The target is a restriction endonuclease from Planktothricoides.

Target sequence: MSIDQQFLAALAEIFPDRPIEECYDIDDRDRFHIRENSQGRSYIVPTHNDESFPSFIIINSQAPKPIHFLALDSCFFPDSDSDTGKRSDCMVFNNQTLCFAELKLNVTSDNQNTRCDRAEEAMKQLGATIDFFQTKFKENSQDFMNLGFTYEAYIVFRSEKYPRDTSSRKNRKVKFAQQYGVKLEEKNIKEF

Starting minibinder: MNEKAVKSTFNKFRIALLVYMKRVERIKRDKKDKGEAKKEIIKLSIETIEEFEELIKELKKALS

Here is the predicted structure of the unmutated complex.
């Protein structure tokens, strides 16, 4: 079995009571959008390509391979206030790369301190999600960070609403790489 | 009988079916030409049957 299929099977084994079928999706379009619905669940936009609407954009033009999607907050983790705390919105993966994403698409403030605070919050949510998967896999005698993926994490704002302070962005990237061994990106486009 | 291997194999069936059903939905959504969609679904179905045949062998081994 390929790494992506092995990972999905491991999720089903480690989390037997979680609703993987309700939270899972797959897409092999060269370009598609991920958004958050009014209930806080992330989803792949099925047919609409309205480029004016804020989204996390996935590009997979190099080969027509399916991209797997799992909605985490408000789906795979149906109680985000459980004993494990806040979670990131989703993960997307193929057979080489696994990307966690936190969607801050509702941030409209022009205040740079507010934007930085939202970015720091997103980084903490991504880290907590990685910590949770590491813990649960370890409890099942597996090492989440040794499954064979290259691991990435995305903080997704509207393209014009990112904090302007490049020093804080570089610091978050270095800190996240040191703490988790995961590349942190502050971009609204993931190219596989 | 290896109970862990039986459960693991059924989880693999569960995942293979889930992935297949989602891919069928996406082919129907994305292919404008109904004939091309049908050809692609048949190809996917044959690949999925082959995967299930390997899982059946795995299950028989776990039960023996």

All structures and outcomes here are computed predictions, and none has been measured in an experiment.

Variant 1 mutates Asn11, Lys12 and Ile15 of the starting binder, the initial reference, each to Trp. Asn11 rests on target Ala12, Lys12 on Met1, and Ile15 on Leu8 and Ala12. The change is predicted to destabilize the complex severely. The binder can no longer be placed reliably, so there are no contacts to interpret, but three bulky rings may crowd this helix face.

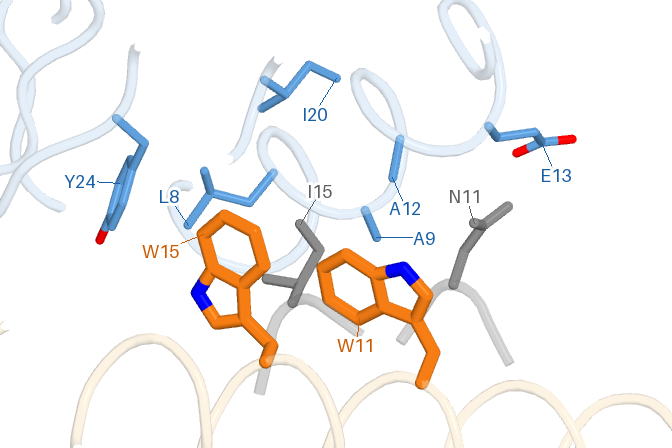
Binder Ile15 to Trp and Asn11 to Trp near target Leu8 and Ala12, with old side chains gray, new ones orange and target residues blue. In every panel, a dashed line is a polar contact in that particular model; the text counts only contacts that most of the models share.

Variant 2 changes Lys12 to Tyr, Arg14 to Glu and Glu51 to Gly. In the reference, these respectively touch target Met1, form a salt bridge with Glu21 and graze Gln5. Affinity is expected to fall sharply. Tyr12 spreads over target Met1, Gln6 and Ala9, but Glu14 and Gly51 have no steady partner, and contacts with target Ala12 disappear. The charge reversal probably hurts, and glycine may loosen the binder's second helix.

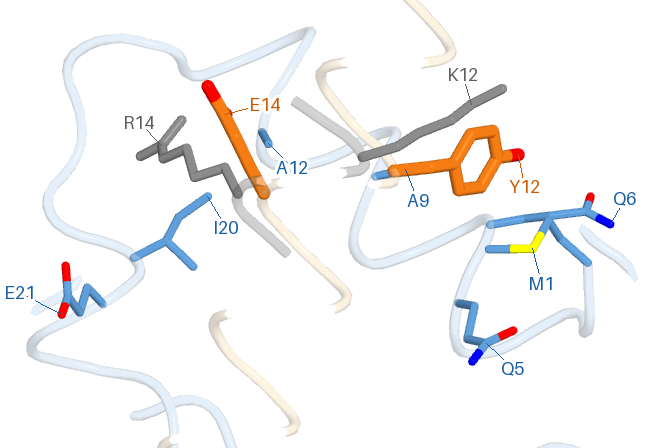
Binder Lys12 to Tyr and Arg14 to Glu, with target Met1, Ala9 and Glu21.

Variant 3 combines Leu18 to Trp, Arg23 to Val and Arg29 to Phe. Leu18 lies against target Glu21 and Tyr24, Arg23 touches target Ile26 and pairs with Asp28, and binder Arg29 hydrogen bonds to the target's Pro46 backbone. A large destabilization is predicted. No dependable binding geometry emerges; crowding at position 18 and lost polar bonds are both possible causes.

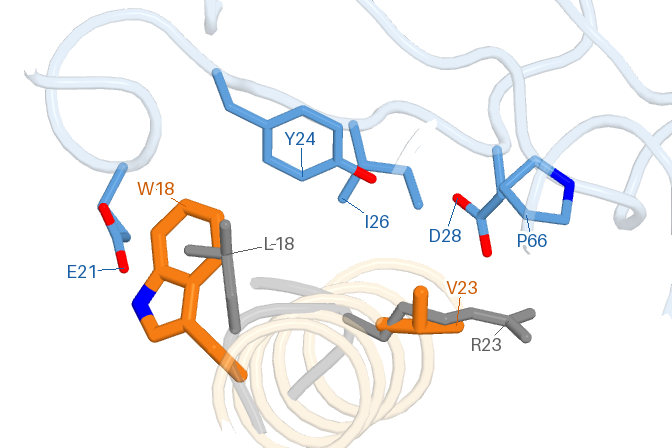
Binder Leu18 to Trp and Arg23 to Val, with target Glu21, Tyr24, Ile26 and Asp28.

In variant 4, Asn11 to Tyr, Lys12 to Met and Val19 to Tyr replace residues touching target Ala12, Met1 and Tyr24, respectively. The set is expected to reduce affinity. Tyr11 adds target Glu13 and Met12 keeps Met1, while Tyr19 leaves target Tyr24 for Pro66 and His68. The ring may be too large for the space valine occupies.

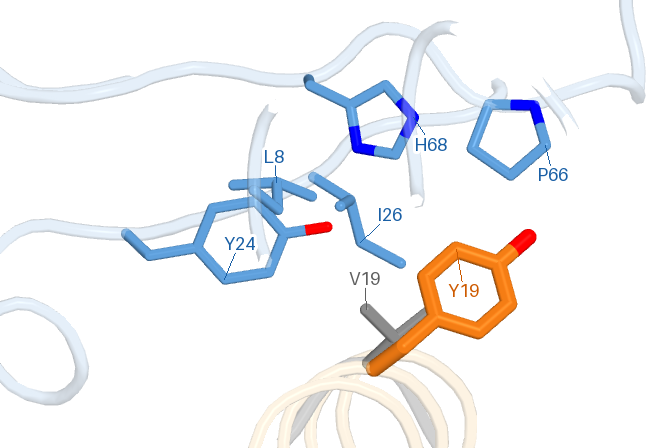
Binder Val19 to Tyr, with target Tyr24, Pro66 and His68.

Variant 5 carries Ser8 to Ala, Lys22 to Pro and Arg29 to Lys. Ser8 brushes target Glu13, Lys22 leans on Tyr24, and binder Arg29 engages target Pro46. The complex is predicted to be much less stable. Pro22 meets target Tyr24 and Ile26, but Ala8 and Lys29 make no lasting contact, and binder Val19 loses Tyr24. Proline lacks a backbone amide hydrogen and likely distorts the binding helix.

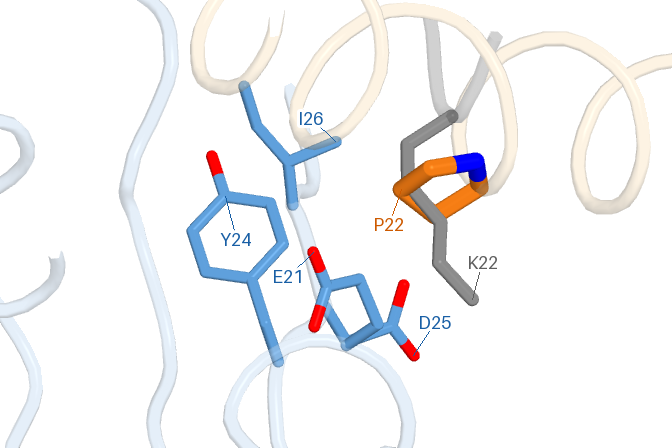
Binder Lys22 to Pro, with target Tyr24 and Ile26.

Variant 6 introduces Ser8 to Gln, Lys22 to His and Asp30 to Glu. The first two sit by target Glu13 and Tyr24, and Asp30 lies near the like charges of target Asp27 and Asp28. Predicted affinity drops steeply. Gln8 hydrogen bonds to target Glu13, His22 touches Tyr24 and Ile26, and Glu30 moves clear of the acids. These contacts look reasonable and do not explain the loss.

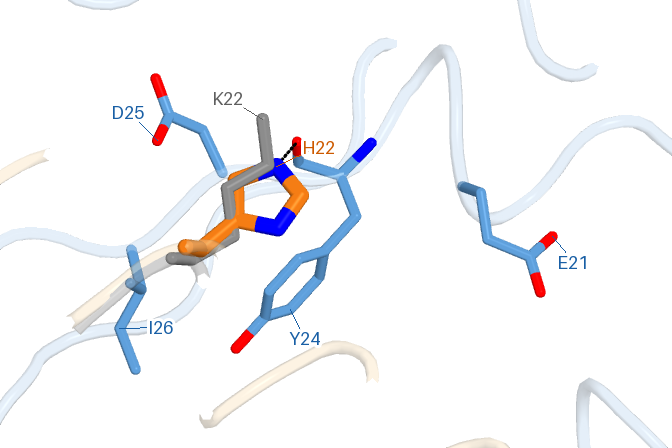
Binder Lys22 to His, with target Tyr24, Asp25 and Ile26.

Variant 7 makes Lys12 to Met, Ile15 to Thr and Arg29 to Lys. On the target, Lys12 contacts Met1, Ile15 covers Leu8 and Ala12, and the arginine reaches Pro46. The mutations are predicted to destabilize the complex strongly. Met12 keeps its partner, but Thr15 holds only Leu8 and Lys29 disengages. Binder Arg14 also loses target Glu21. New hydrogen bonds to target Thr47 and Gln5 apparently cannot offset the thinner packing and missing salt bridge.

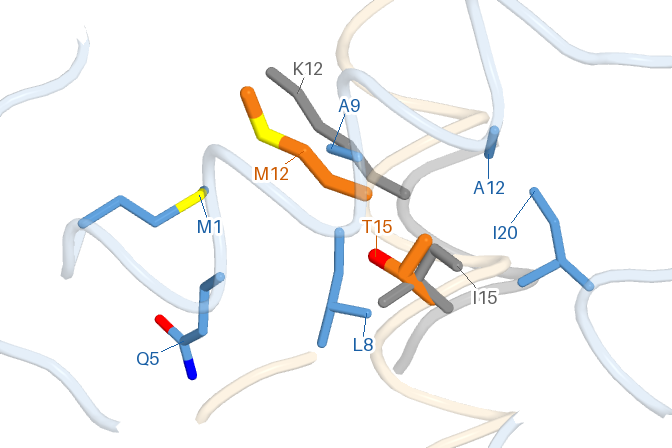
Binder Ile15 to Thr and Lys12 to Met, with target Met1, Leu8 and Ala12.

Variant 8 changes Ile15 to Asn, Leu18 to Phe and Arg26 to Met. The first two cover target Leu8, Ala12, Glu21 and Tyr24, while Arg26 bonds to target Asp25 and the Ile26 backbone. Much weaker affinity is expected. The binder shifts: Asn15 and Phe18 reach target Ile20, and Met26 lies along Ile26 to Asp28 without arginine's polar bonds. Salt bridges form elsewhere, but losing those bonds and the hydrophobic contact with target Leu8 plausibly costs more.

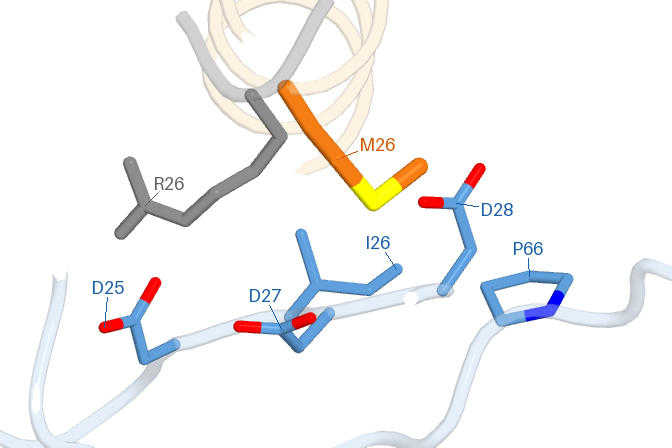
Binder Arg26 to Met, with target Asp25, Ile26, Asp27 and Asp28.

Variant 9 has Ser8 to Asn beside target Glu13, Lys22 to Glu over target Tyr24, and Asp30 to Tyr near target Asp27 and Asp28. The prediction is a greatly destabilized complex. Asn8 stays marginal, and Tyr30 gains hydrogen bonds to target Arg29 and the Pro46 backbone. Glu22, however, brings a negative charge close to target Asp25, and that repulsion may outweigh the gains.

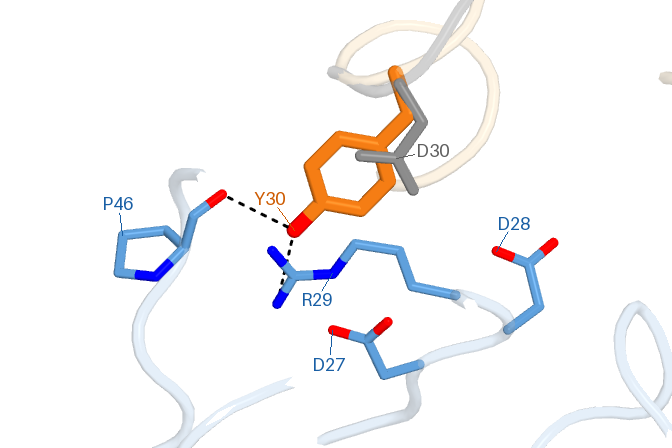
Binder Asp30 to Tyr, with target Asp27, Asp28, Arg29 and Pro46.

In variant 10, the mutations are Lys12 to Ile, Arg14 to Ile and Ile15 to Thr. The original residues contact target Met1, Glu21, and Leu8 with Ala12, respectively. Affinity is expected to decline. Ile12 adds target Ala9, but Ile14 finds no steady partner and Thr15 again retains only Leu8. As in variant 7, the lost salt bridge and smaller residue at position 15 are likely contributors.

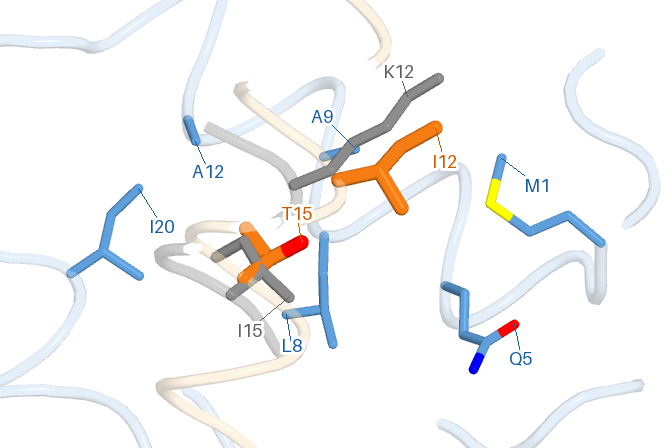
Binder Ile15 to Thr and Lys12 to Ile, with target Met1, Leu8, Ala9 and Ala12.

Variant 11 brings Arg26 to Thr, Arg29 to Tyr and Glu51 to Tyr. The arginines bond to target Asp25 and the backbones of Ile26 and Pro46, while Glu51 skims target Gln5. This is predicted to destabilize the complex heavily. Both backbone hydrogen bonds survive and Tyr51 reaches target Met1, but the Asp25 salt bridge is gone. Positive charge thus seems to matter beside this acidic strand.

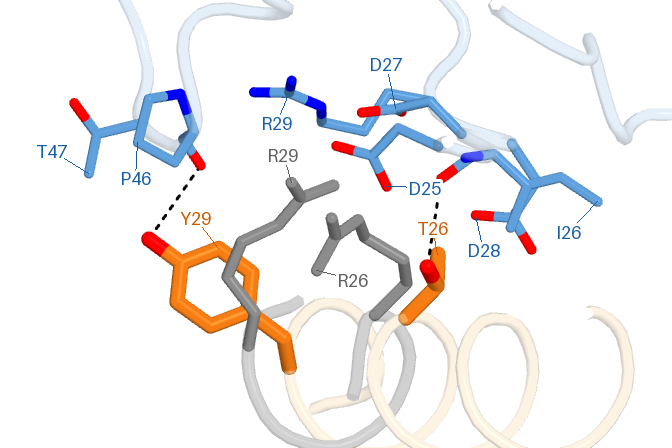
Binder Arg26 to Thr and Arg29 to Tyr, with target Asp25, Ile26 and Pro46.

Variant 12 combines Lys7 to Arg, Asn11 to Tyr and Val19 to Ile. Lys7 has no consistent partner, Asn11 touches target Ala12, and Val19 touches target Tyr24. The set is predicted to stabilize the complex. Arg7 forms a salt bridge with target Glu13, Tyr11 covers Ala12 and Glu13, and Ile19 keeps Tyr24 while adding Gln5 and Leu8. Extending contacts without giving up existing ones probably helps, though no mutation is tested alone. All three carry forward in the new reference.

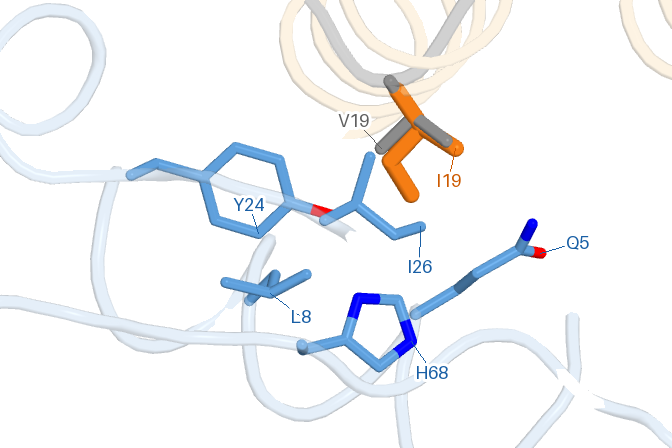
Binder Val19 to Ile, with target Gln5, Leu8 and Tyr24.

Variant 13 makes Ser8 to Asp, Ile15 to Met and Lys22 to Leu. In this reference, Ser8 hydrogen bonds to target Glu13, Ile15 covers Leu8, Ala9 and Ala12, and Lys22 bonds to the Tyr24 backbone. Reduced affinity is expected. Asp8 faces the like charge of target Glu13, Met15 loses Ala9, and Leu22 makes only packing contacts. Repulsion and lost hydrogen bonds may outweigh the salt bridges gained with target Asp27 and Asp28.

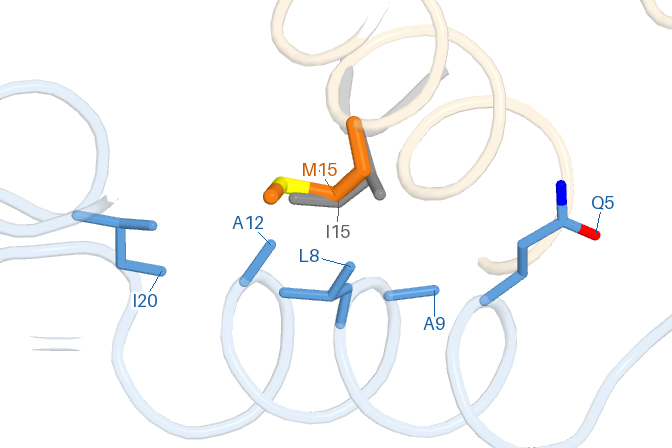
Binder Ile15 to Met, with target Leu8, Ala9 and Ala12.

Variant 14 changes Arg14 to Phe, Met21 to Arg and Glu51 to Gln. Arg14 pairs with target Glu21, Met21 makes no regular contact, and Glu51 grazes target Met1 and Gln5. The combination is expected to enhance affinity. Phe14 settles against target Ala12, Ile20 and Glu21, Arg21 takes over the salt bridge, and Gln51 stays peripheral. Binder Lys22 also gains a bond to the target's Glu21 backbone. The benefit plausibly comes from adding nonpolar contact while preserving the charge pair. This variant becomes the reference.

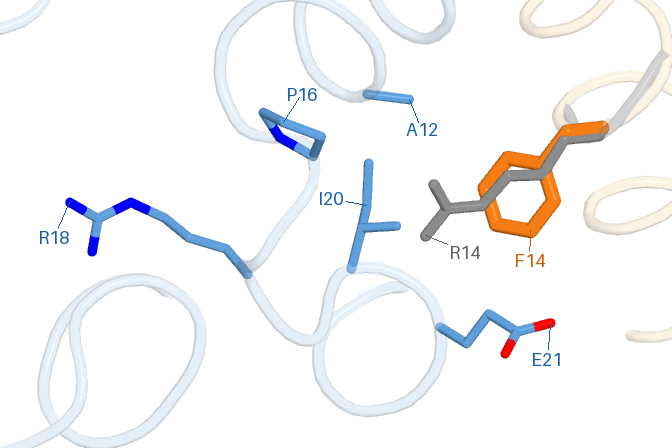
Binder Arg14 to Phe, with target Ala12, Ile20 and Glu21.

Variant 15 carries Tyr11 to Asp, Ile15 to Phe and Arg21 to Lys. Tyr11 and Ile15 cover the target helix at Leu8, Ala9, Ala12 and Glu13, and Arg21 pairs with target Glu21. Computed stability falls far below the reference. Asp11 loses target Glu13, Lys21 forms no salt bridge, and Phe15 trades Ala9 for Ile20. Binder Phe14 loses target Ala12 and Ile20, which suggests that the adjacent rings compete for space.

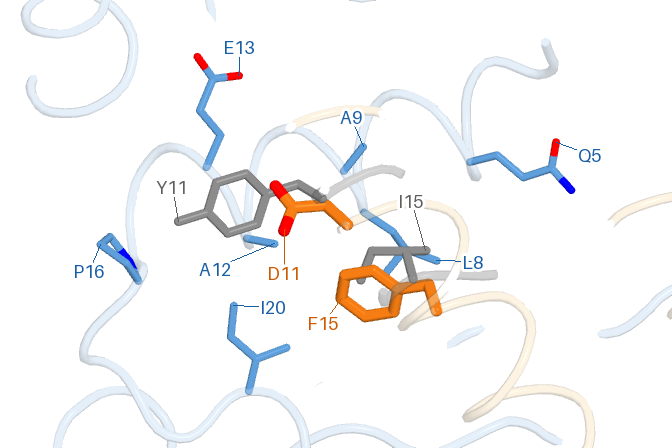
Binder Ile15 to Phe and Tyr11 to Asp, with target Leu8, Ala12, Glu13 and Ile20.

In variant 16, Phe14 to Ile, Leu18 to Lys and Ile19 to Val alter residues that together cover target Gln5, Ala12, Ile20, Glu21 and Tyr24. They are expected to reduce affinity greatly. The binder's position becomes too uncertain to assign contacts. Shrinking two hydrophobic side chains and placing a charge between them may undermine the center of the interface.

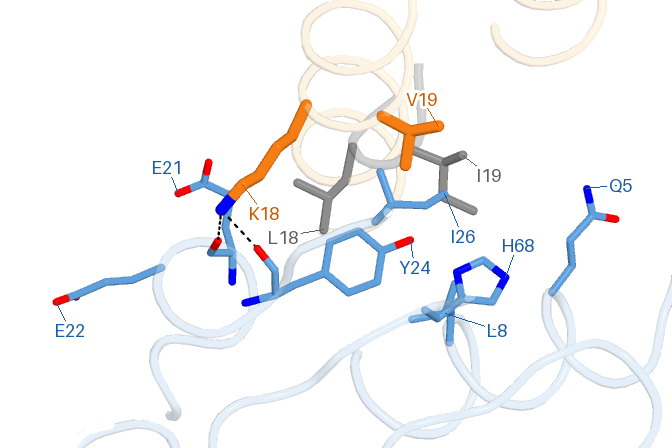
Binder Ile19 to Val and Leu18 to Lys, with target Gln5, Glu21 and Tyr24.

Variant 17 introduces Arg21 to Glu, Arg26 to Leu and Leu55 to Val. Arg21 pairs with target Glu21, Arg26 with Asp25 and Asp27, and Leu55 rests on target Met1. Strong destabilization is predicted. The new glutamate has no stable partner, Leu26 only lies against target Ile26 to Asp28, and Val55 hardly reaches Met1. Binder Arg29 picks up target Asp27 and Asp28, apparently too little to replace the lost salt bridges.

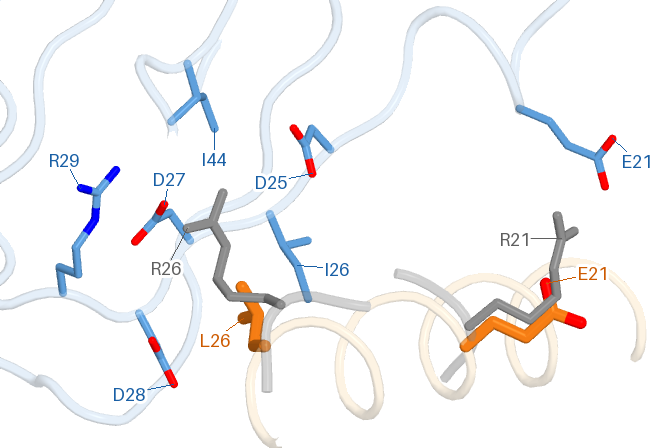
Binder Arg26 to Leu and Arg21 to Glu, with target Glu21, Asp25 and Asp27.

Variant 18 has Lys12 to Thr, Phe14 to Gln and Leu18 to Phe. On the target, Lys12 touches Met1, Phe14 covers Ala12, Ile20 and Glu21, and Leu18 meets Glu21 and Tyr24. A large loss of affinity is predicted. With no trustworthy bound arrangement, the cause is uncertain, though glutamine may be too polar for its patch and phenylalanine too bulky for leucine's place.

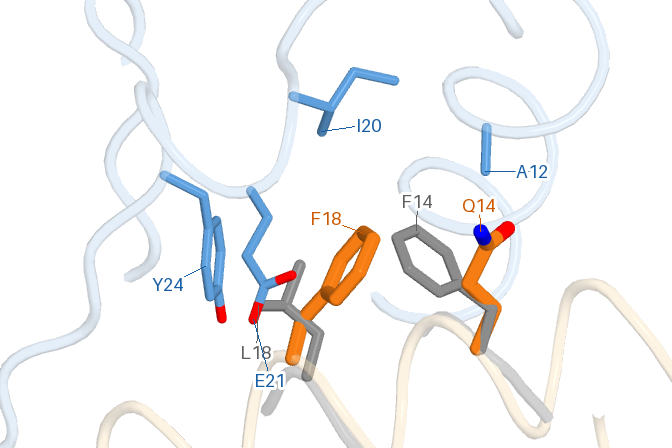
Binder Leu18 to Phe and Phe14 to Gln, with target Ala12, Ile20, Glu21 and Tyr24.

The best design is variant 14, predicted to form a more stable complex than the starting binder. It carries Lys7 to Arg, Asn11 to Tyr, Arg14 to Phe, Val19 to Ile, Met21 to Arg and Glu51 to Gln.

Final sequence: MNEKAVRSTFYKFFIALLIYRKRVERIKRDKKDKGEAKKEIIKLSIETIEQFEELIKELKKALS

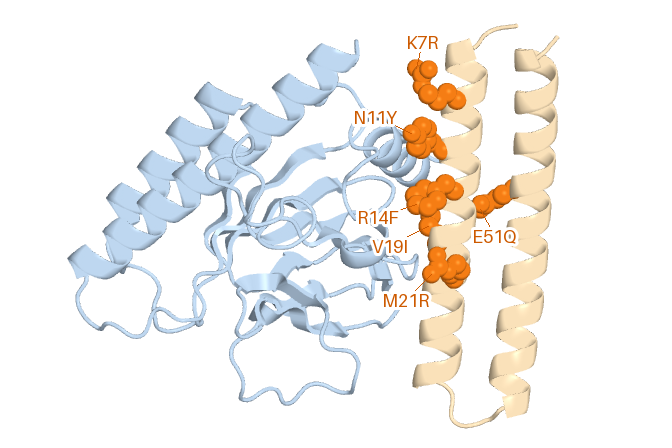
The final complex, with the target pale blue, the binder pale orange and side chains that differ from the start as orange spheres.

The predictions favor a binder whose first helix presents a closely fitted hydrophobic center: Phe14 against target Ala12 and Ile20, Ile15 over Leu8, Ala9 and Ala12, and Leu18 and Ile19 around Tyr24. Binder Tyr11 extends this surface, while Lys12 and the second helix's Leu55 cover target Met1. Around the center, they favor positive charges and hydrogen bond donors: Arg7 and Ser8 for target Glu13, Arg21 for Glu21, Lys22 for the Glu21 and Tyr24 backbones, and Arg26 for Asp25 and Asp27.

Because the mutations come in groups, each positional preference is an inference. With that limit, the predictions argue against large rings at binder positions 15, 18 and 19, polar replacements in the hydrophobic center, acids facing the target's acids, proline within the binding helix, and giving up the salt bridges to target Glu21 and Asp25.